Interviewer: The target is a bacterial molybdopterin oxidoreductase, possibly just one domain of it: MKKVTEYICIQCPMGCPLQLTHEAKEIIEIEGYTCNRGAKYARQEFTDPRRSLSTTISIEGALWGRLPVKVTQPLPKNRVIEAAKVIHSLKVKSPVKRGQVLIKNILGDEGSDVVACRSM

The starting nanobody, numbered sequentially along its chain, is: QVKLEESGGGSVQAGGSLRLSCAASGHLDGVIFMGWFRQVPGKEREGVARITVSFGFTWYADSVRDRFTISQDNAKNTVYLQMNSLKLEDTAIYYCTLDKLGTYYYDDDLEVWGQGTQVTVSS

This is the structural model for those sequences.
Amino acid sequence: MKKVTEYICIQCPMGCPLQLTHEAKEIIEIEGYTCNRGAKYARQEFTDPRRSLSTTISIEGALWGRLPVKVTQPLPKNRVIEAAKVIHSLKVKSPVKRGQVLIKNILGDEGSDVVACRSM
Amino acid sequence: QVKLEESGGGSVQAGGSLRLSCAASGHLDGVIFMGWFRQVPGKEREGVARITVSFGFTWYADSVRDRFTISQDNAKNTVYLQMNSLKLEDTAIYYCTLDKLGTYYYDDDLEVWGQGTQVTVSS
């Protein structure tokens, strides 16, 4: 059964409305783009959507109780909340250095590390 | 130091089942993940299954999805790998792994590996 999924292209200020027609995971057609970047964006977003993650982690022994952290690579969209829950469940001890790896490979085989965004 | 002790390996015919166990001991503060990798001699290690010890979130390699199940017993600091419907290609050395939260004061390895246990599947 064919389904149509809609995206708004973010590759330029035009914001082209995109329609991707598919059966299950098979792409049949992509419409609404004005340049090749829109088609590529829709294909990427459909097949392997990814998101950046920056959040905070609990820290002991510093003036503040939360340390800003980020993941070094974008994560699969459907696993971002899982990664955030893991980060929020943990507590590090001060001091930490900016760039210090706090969690290696948060999602297993992605090479994505959680690092401190500041020294505390 | 953290120590990992694997058990439950051995030989089994194709289609059979085995259950691996991995008990963690020592300084377990900051443990985030436990899991399994495997290695066929002459090839690189590959991830098999992994569990987030606080939440129980699981991950599986596509080659073992629906056949293998990872679980944990938090009271015993132990994870298990139930391997069903075993195939010849599952023959490998299986390593238990444990990943810890990085800290400045405890500059231990963030990733700890067991000694490995042989699993052999025959036809």

Designer: Every structure here, and every gain, loss or lack of change in binding, is a computational estimate rather than a measurement.

Interviewer: What does Thr52Ile do in the binder's CDR2?

Designer: It is predicted to impair binding. Neither parent nor variant has a reliable pose, so contacts cannot explain why. The starting design remains the parent.

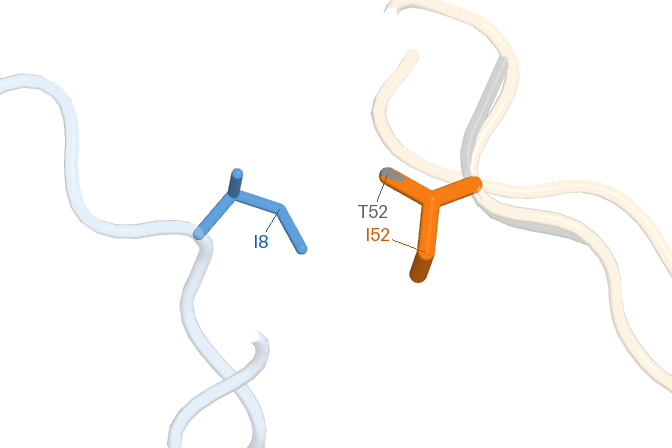
Thr52Ile near target Ile8, with the old binder overlaid on the new pose, the old side chain gray, the new one orange and target residues blue. The close-ups each come from a single predicted structure, whose polar contacts are dashed; a bond that most other predictions lack is treated as absent in the text.

Interviewer: What about Phe55Arg in CDR2 with Gly102Gln in CDR3?

Designer: The pair underperforms in silico and is dropped. The pose is still uncertain, and the two effects cannot be separated.

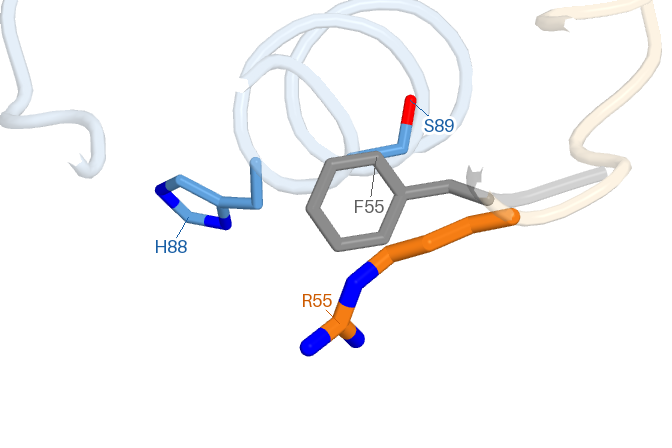
Phe55Arg with target His88 and Ser89, the old binder overlaid on the new pose.

Interviewer: And Ser54Lys in CDR2?

Designer: This variant is expected to be a stronger binder and becomes the parent. A credible pose emerges, with Lys54 resting against Ser89 in a target helix. Lysine may reach a surface that the shorter serine cannot.

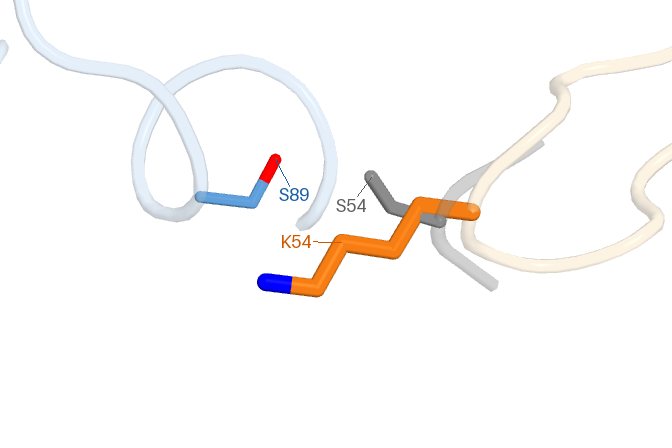
Ser54Lys with target Ser89.

Interviewer: How does Thr103Tyr in CDR3 fare?

Designer: Predicted binding is weaker, so threonine stays. It only grazes target Gln100, whereas tyrosine packs against target Lys93. The contacts don't explain the loss, but added packing is no guarantee of improvement.

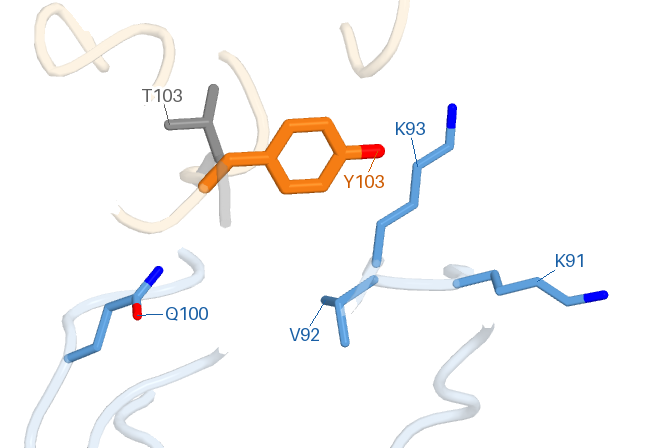
Thr103Tyr with target Lys91, Val92, Lys93 and Gln100.

Interviewer: What happens with Ile32Met in CDR1 and Phe57Lys in CDR2?

Designer: Together they are expected to reduce affinity sharply, and neither is kept. In the parent, Ile32 sits against the target's hydrophobic Leu90 and Ile103, while Phe57 covers its helix at Glu82, Lys85 and Val86. The variant has no dependable pose, and disturbing either patch could be responsible.

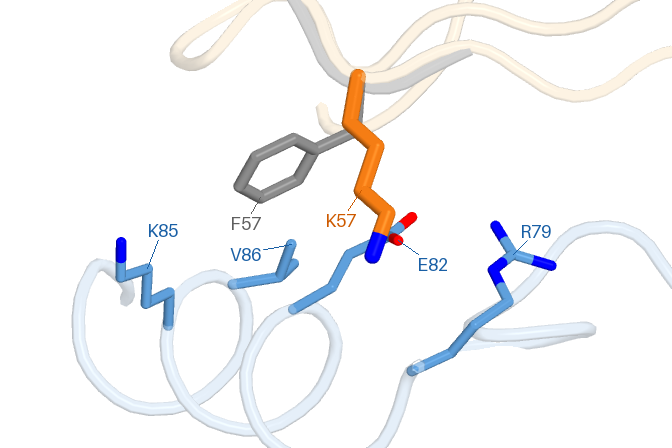
Phe57Lys overlaid on the parent's pose, with target Arg79, Glu82, Lys85 and Val86.

Interviewer: And Thr58Asn in CDR2 with Tyr104Trp in CDR3?

Designer: Predicted binding is much weaker, and the parent stands. Thr58 lightly touches target Arg79 and Tyr104 packs against target Pro95, but the variant cannot be placed reliably. Tryptophan might be too bulky there, though asparagine could equally be the cause.

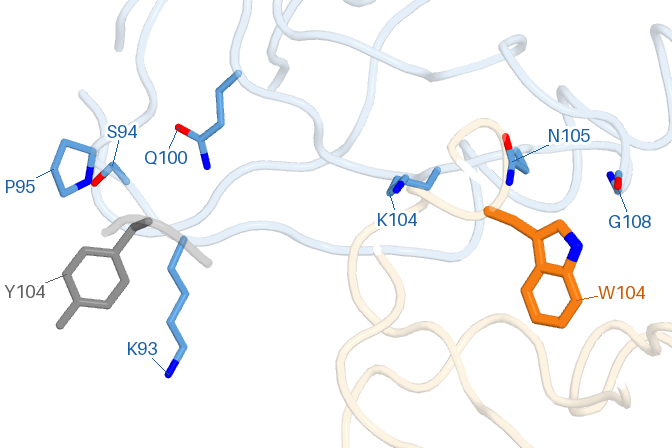
Tyr104Trp overlaid on the parent's pose, with target Lys93, Ser94, Pro95, Gln100, Lys104, Asn105 and Gly108.

Interviewer: What does Gly102Arg do in CDR3?

Designer: It is predicted to improve binding greatly, making this the new parent. Glycine offers only a backbone-to-backbone hydrogen bond with target Leu102. Arginine preserves that bond and adds packing against the target loop at Val101, Leu102 and Lys104. That packing, perhaps with a less flexible backbone, seems to outweigh the nearby positive charge of Lys104.

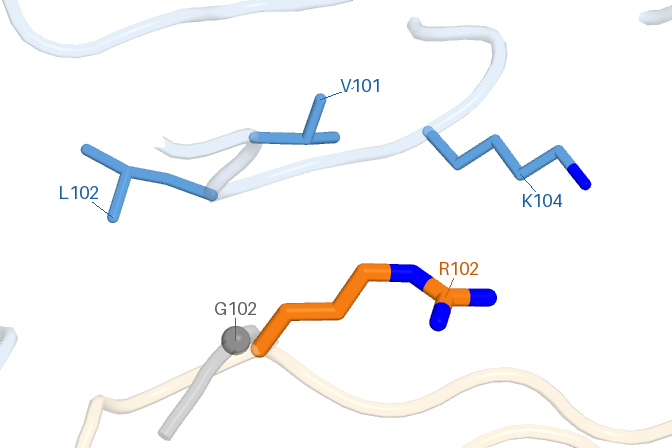
Gly102Arg with target Val101, Leu102 and Lys104.

Interviewer: What about Arg102Leu at the same position?

Designer: It is expected to be a weaker binder, so arginine stays. Leucine contacts the same three target residues, keeps the backbone bond and removes the like-charge pairing. Elsewhere, binder Trp59 gains a hydrogen bond to target Asp109, while binder Thr58 loses a backbone hydrogen bond to target Arg79. That loss may matter, but the local contacts don't account for the result.

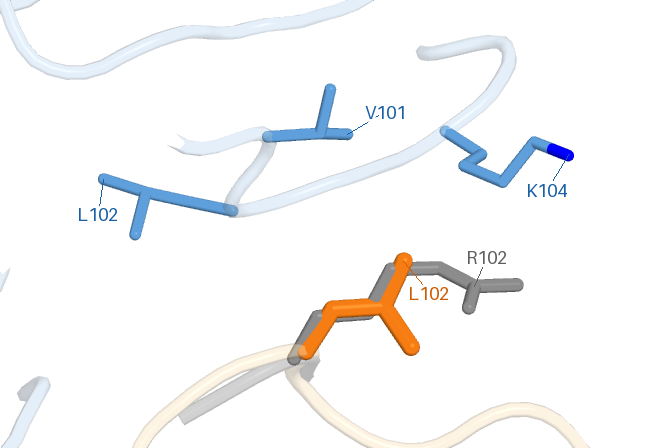
Arg102Leu with target Val101, Leu102 and Lys104.

Interviewer: And Arg102Trp?

Designer: It underperforms badly in silico and is discarded. Arginine's packing and backbone bond give way to an uncertain pose. Perhaps this loop accommodates a slender, flexible side chain better than a broad, rigid ring.

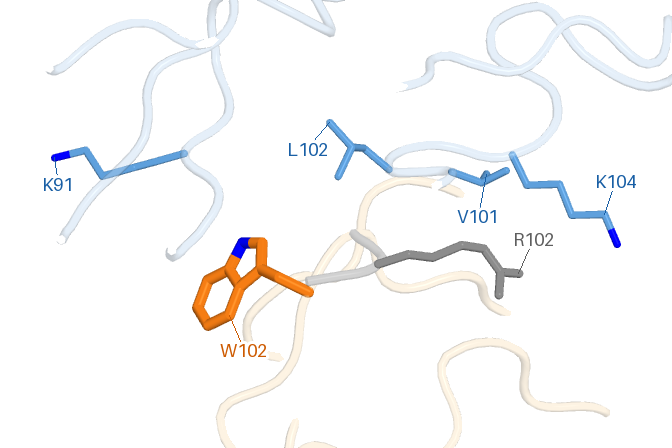
Arg102Trp overlaid on the parent's pose, with target Lys91, Val101, Leu102 and Lys104.

Interviewer: How does Phe57Lys fare by itself?

Designer: It is predicted to impair binding severely, so phenylalanine stays. Even alone, it leaves no reliable pose. Lysine could in principle pair with target Glu82, but it probably replaces the ring's packing on Val86 poorly and brings positive charge near Lys85.

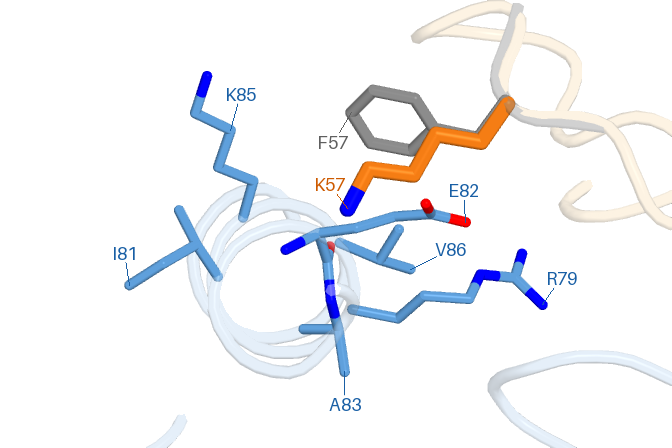
Phe57Lys overlaid on the parent's pose, with target Arg79, Ile81, Glu82, Ala83, Lys85 and Val86.

Interviewer: What about Phe33Tyr in CDR1 with Lys54Tyr in CDR2?

Designer: The variant is expected to be a far weaker binder and is set aside. In the parent, Phe33 nestles against target Ile103 and Ile106, and Lys54 meets target Ser89. The variant's pose is uncertain. A hydroxyl may be unwelcome among isoleucines, or a ring may fit poorly at binder position 54.

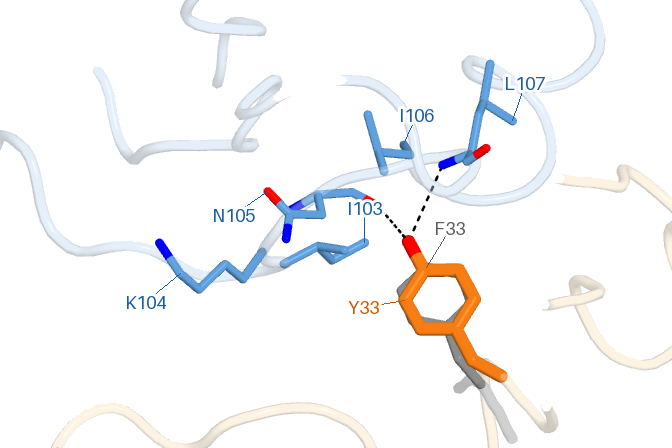
Phe33Tyr with target Ile103, Lys104, Asn105, Ile106 and Leu107.

Interviewer: And Gly30Asn in CDR1 with Thr103Pro in CDR3?

Designer: They are expected to enhance affinity, and both carry forward. Binder position 30 makes no consistent target contact before or after. Thr103 brushes target Lys93 and Gln100, while proline brushes Val92 and Gln100.

The gains appear elsewhere. Binder Trp59 hydrogen-bonds to target Asp109, and binder Tyr104 packs against target Lys97. Binder Arg102 adds a backbone hydrogen bond to target Gln100, and its charge no longer sits close to target Lys104. Proline may stiffen CDR3 in a useful shape, but neither substitution can be credited alone.

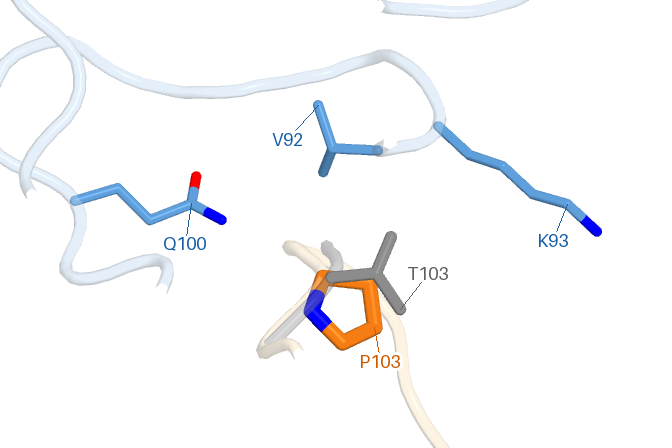
Thr103Pro with target Val92, Lys93 and Gln100.

Interviewer: What does Tyr105Phe do in CDR3?

Designer: Predicted binding is weaker, so tyrosine stays. It packs against target Pro95, whereas phenylalanine holds no lasting contact. The hydroxyl may help position the ring, although no hydrogen bond from it to the target appears.

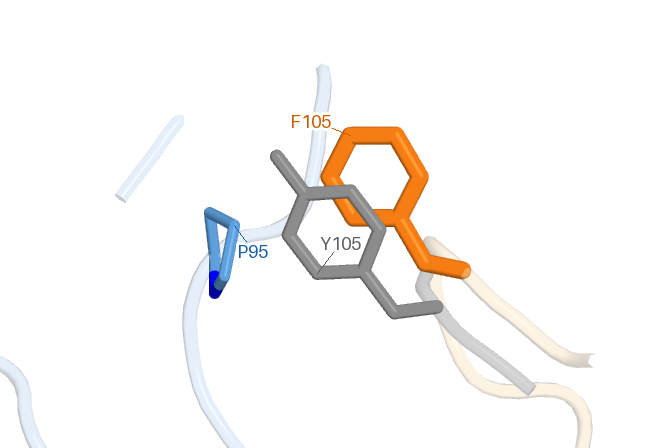
Tyr105Phe with target Pro95.

Interviewer: What about Arg50Ser and Phe55Lys, both in CDR2?

Designer: The pair is expected to reduce affinity greatly and is not kept. Arg50 hydrogen-bonds to the target backbone at Asn105 and Ile106, and Phe55 lies on the target helix at Lys85, Val86 and Ser89. The variant has no trustworthy pose. Serine is probably too short for those bonds and lysine a poor stand-in for the ring, but their shares are unknown.

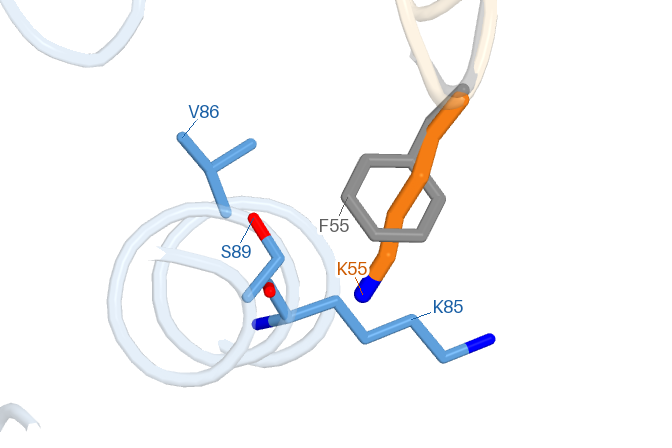
Phe55Lys overlaid on the parent's pose, with target Lys85, Val86 and Ser89.

Interviewer: And Thr58Val in CDR2?

Designer: It underperforms by a wide margin in silico, so threonine stays. The backbone hydrogen bond to target Arg79 fades to a glancing contact. Binder Trp59 also loses its bond to target Asp109, and binder Leu101 its packing on target Leu102. Valine is nearly threonine's shape, which suggests the hydroxyl helps hold this segment in place.

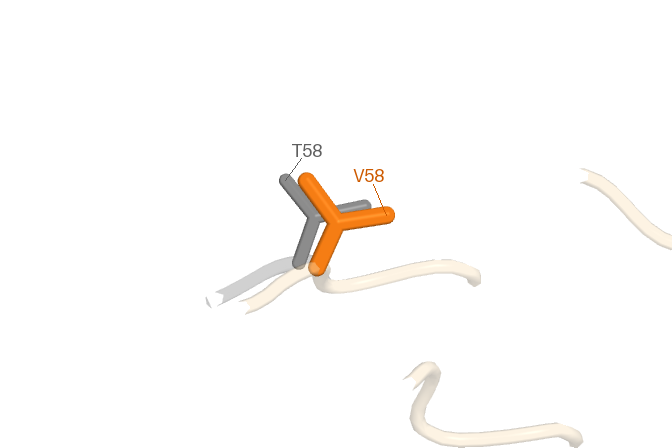
Thr58Val, with no target residue close enough to be drawn.

Interviewer: How does Trp59Thr fare in CDR2?

Designer: It is predicted to impair binding heavily and is dropped. Tryptophan packs against target Leu107 and Gly108 and hydrogen-bonds to Asp109. Threonine instead bonds to target Arg79 and the backbone of Leu107, while binder Leu101 gains packing on target Ile103. These additions apparently cannot replace the large ring's contacts.

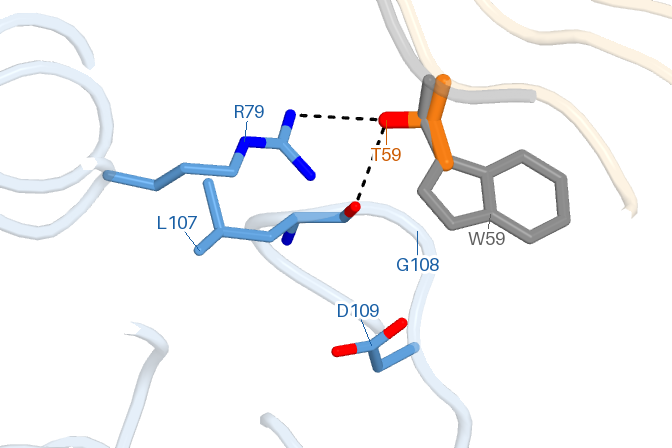
Trp59Thr with target Arg79, Leu107, Gly108 and Asp109.

Interviewer: Which design comes out best overall?

Designer: The one carrying Gly30Asn, Ser54Lys, Gly102Arg and Thr103Pro. It has a confidently modelled interface and is expected to be a far stronger binder than the start: QVKLEESGGGSVQAGGSLRLSCAASGHLDNVIFMGWFRQVPGKEREGVARITVKFGFTWYADSVRDRFTISQDNAKNTVYLQMNSLKLEDTAIYYCTLDKLRPYYYDDDLEVWGQGTQVTVSS

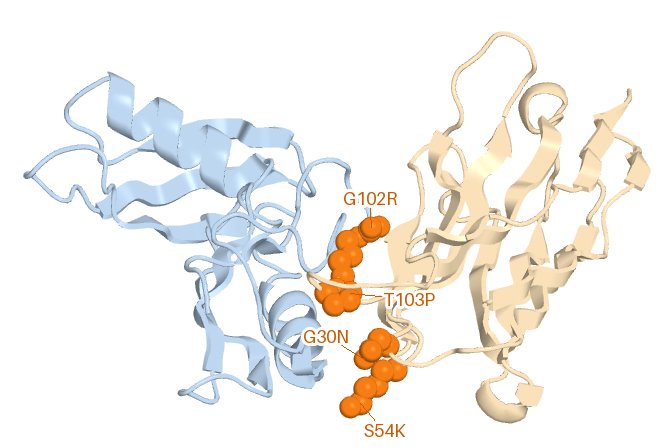
The final complex, with the target pale blue, the binder pale orange and side chains that differ from the start as orange spheres.

Interviewer: What does this target want from a binder?

Designer: The predictions favor covering its helix with the binder's aromatic Phe55 and Phe57, with a long side chain, Lys54, at target Ser89. The binder's hydrophobic Ile32, Phe33 and Leu101 meet the target patch of Leu90, Val92, Leu102, Ile103 and Ile106, though none is varied alone.

Along the target's loops, they favor binder Arg102 for packing and backbone bonding, Arg50 for reaching the target backbone, Thr58 beside target Arg79, and Trp59 for combining a broad ring with a bond to target Asp109. Binder Tyr104 and Tyr105 rest on target Pro95, and Pro103 is favored in combination with Asn30.

In the binder, they argue against lysine at 57, leucine or tryptophan at 102, tyrosine at 103, removing the hydroxyl at 58 or 105, and trading the ring at 59 for a small polar side chain.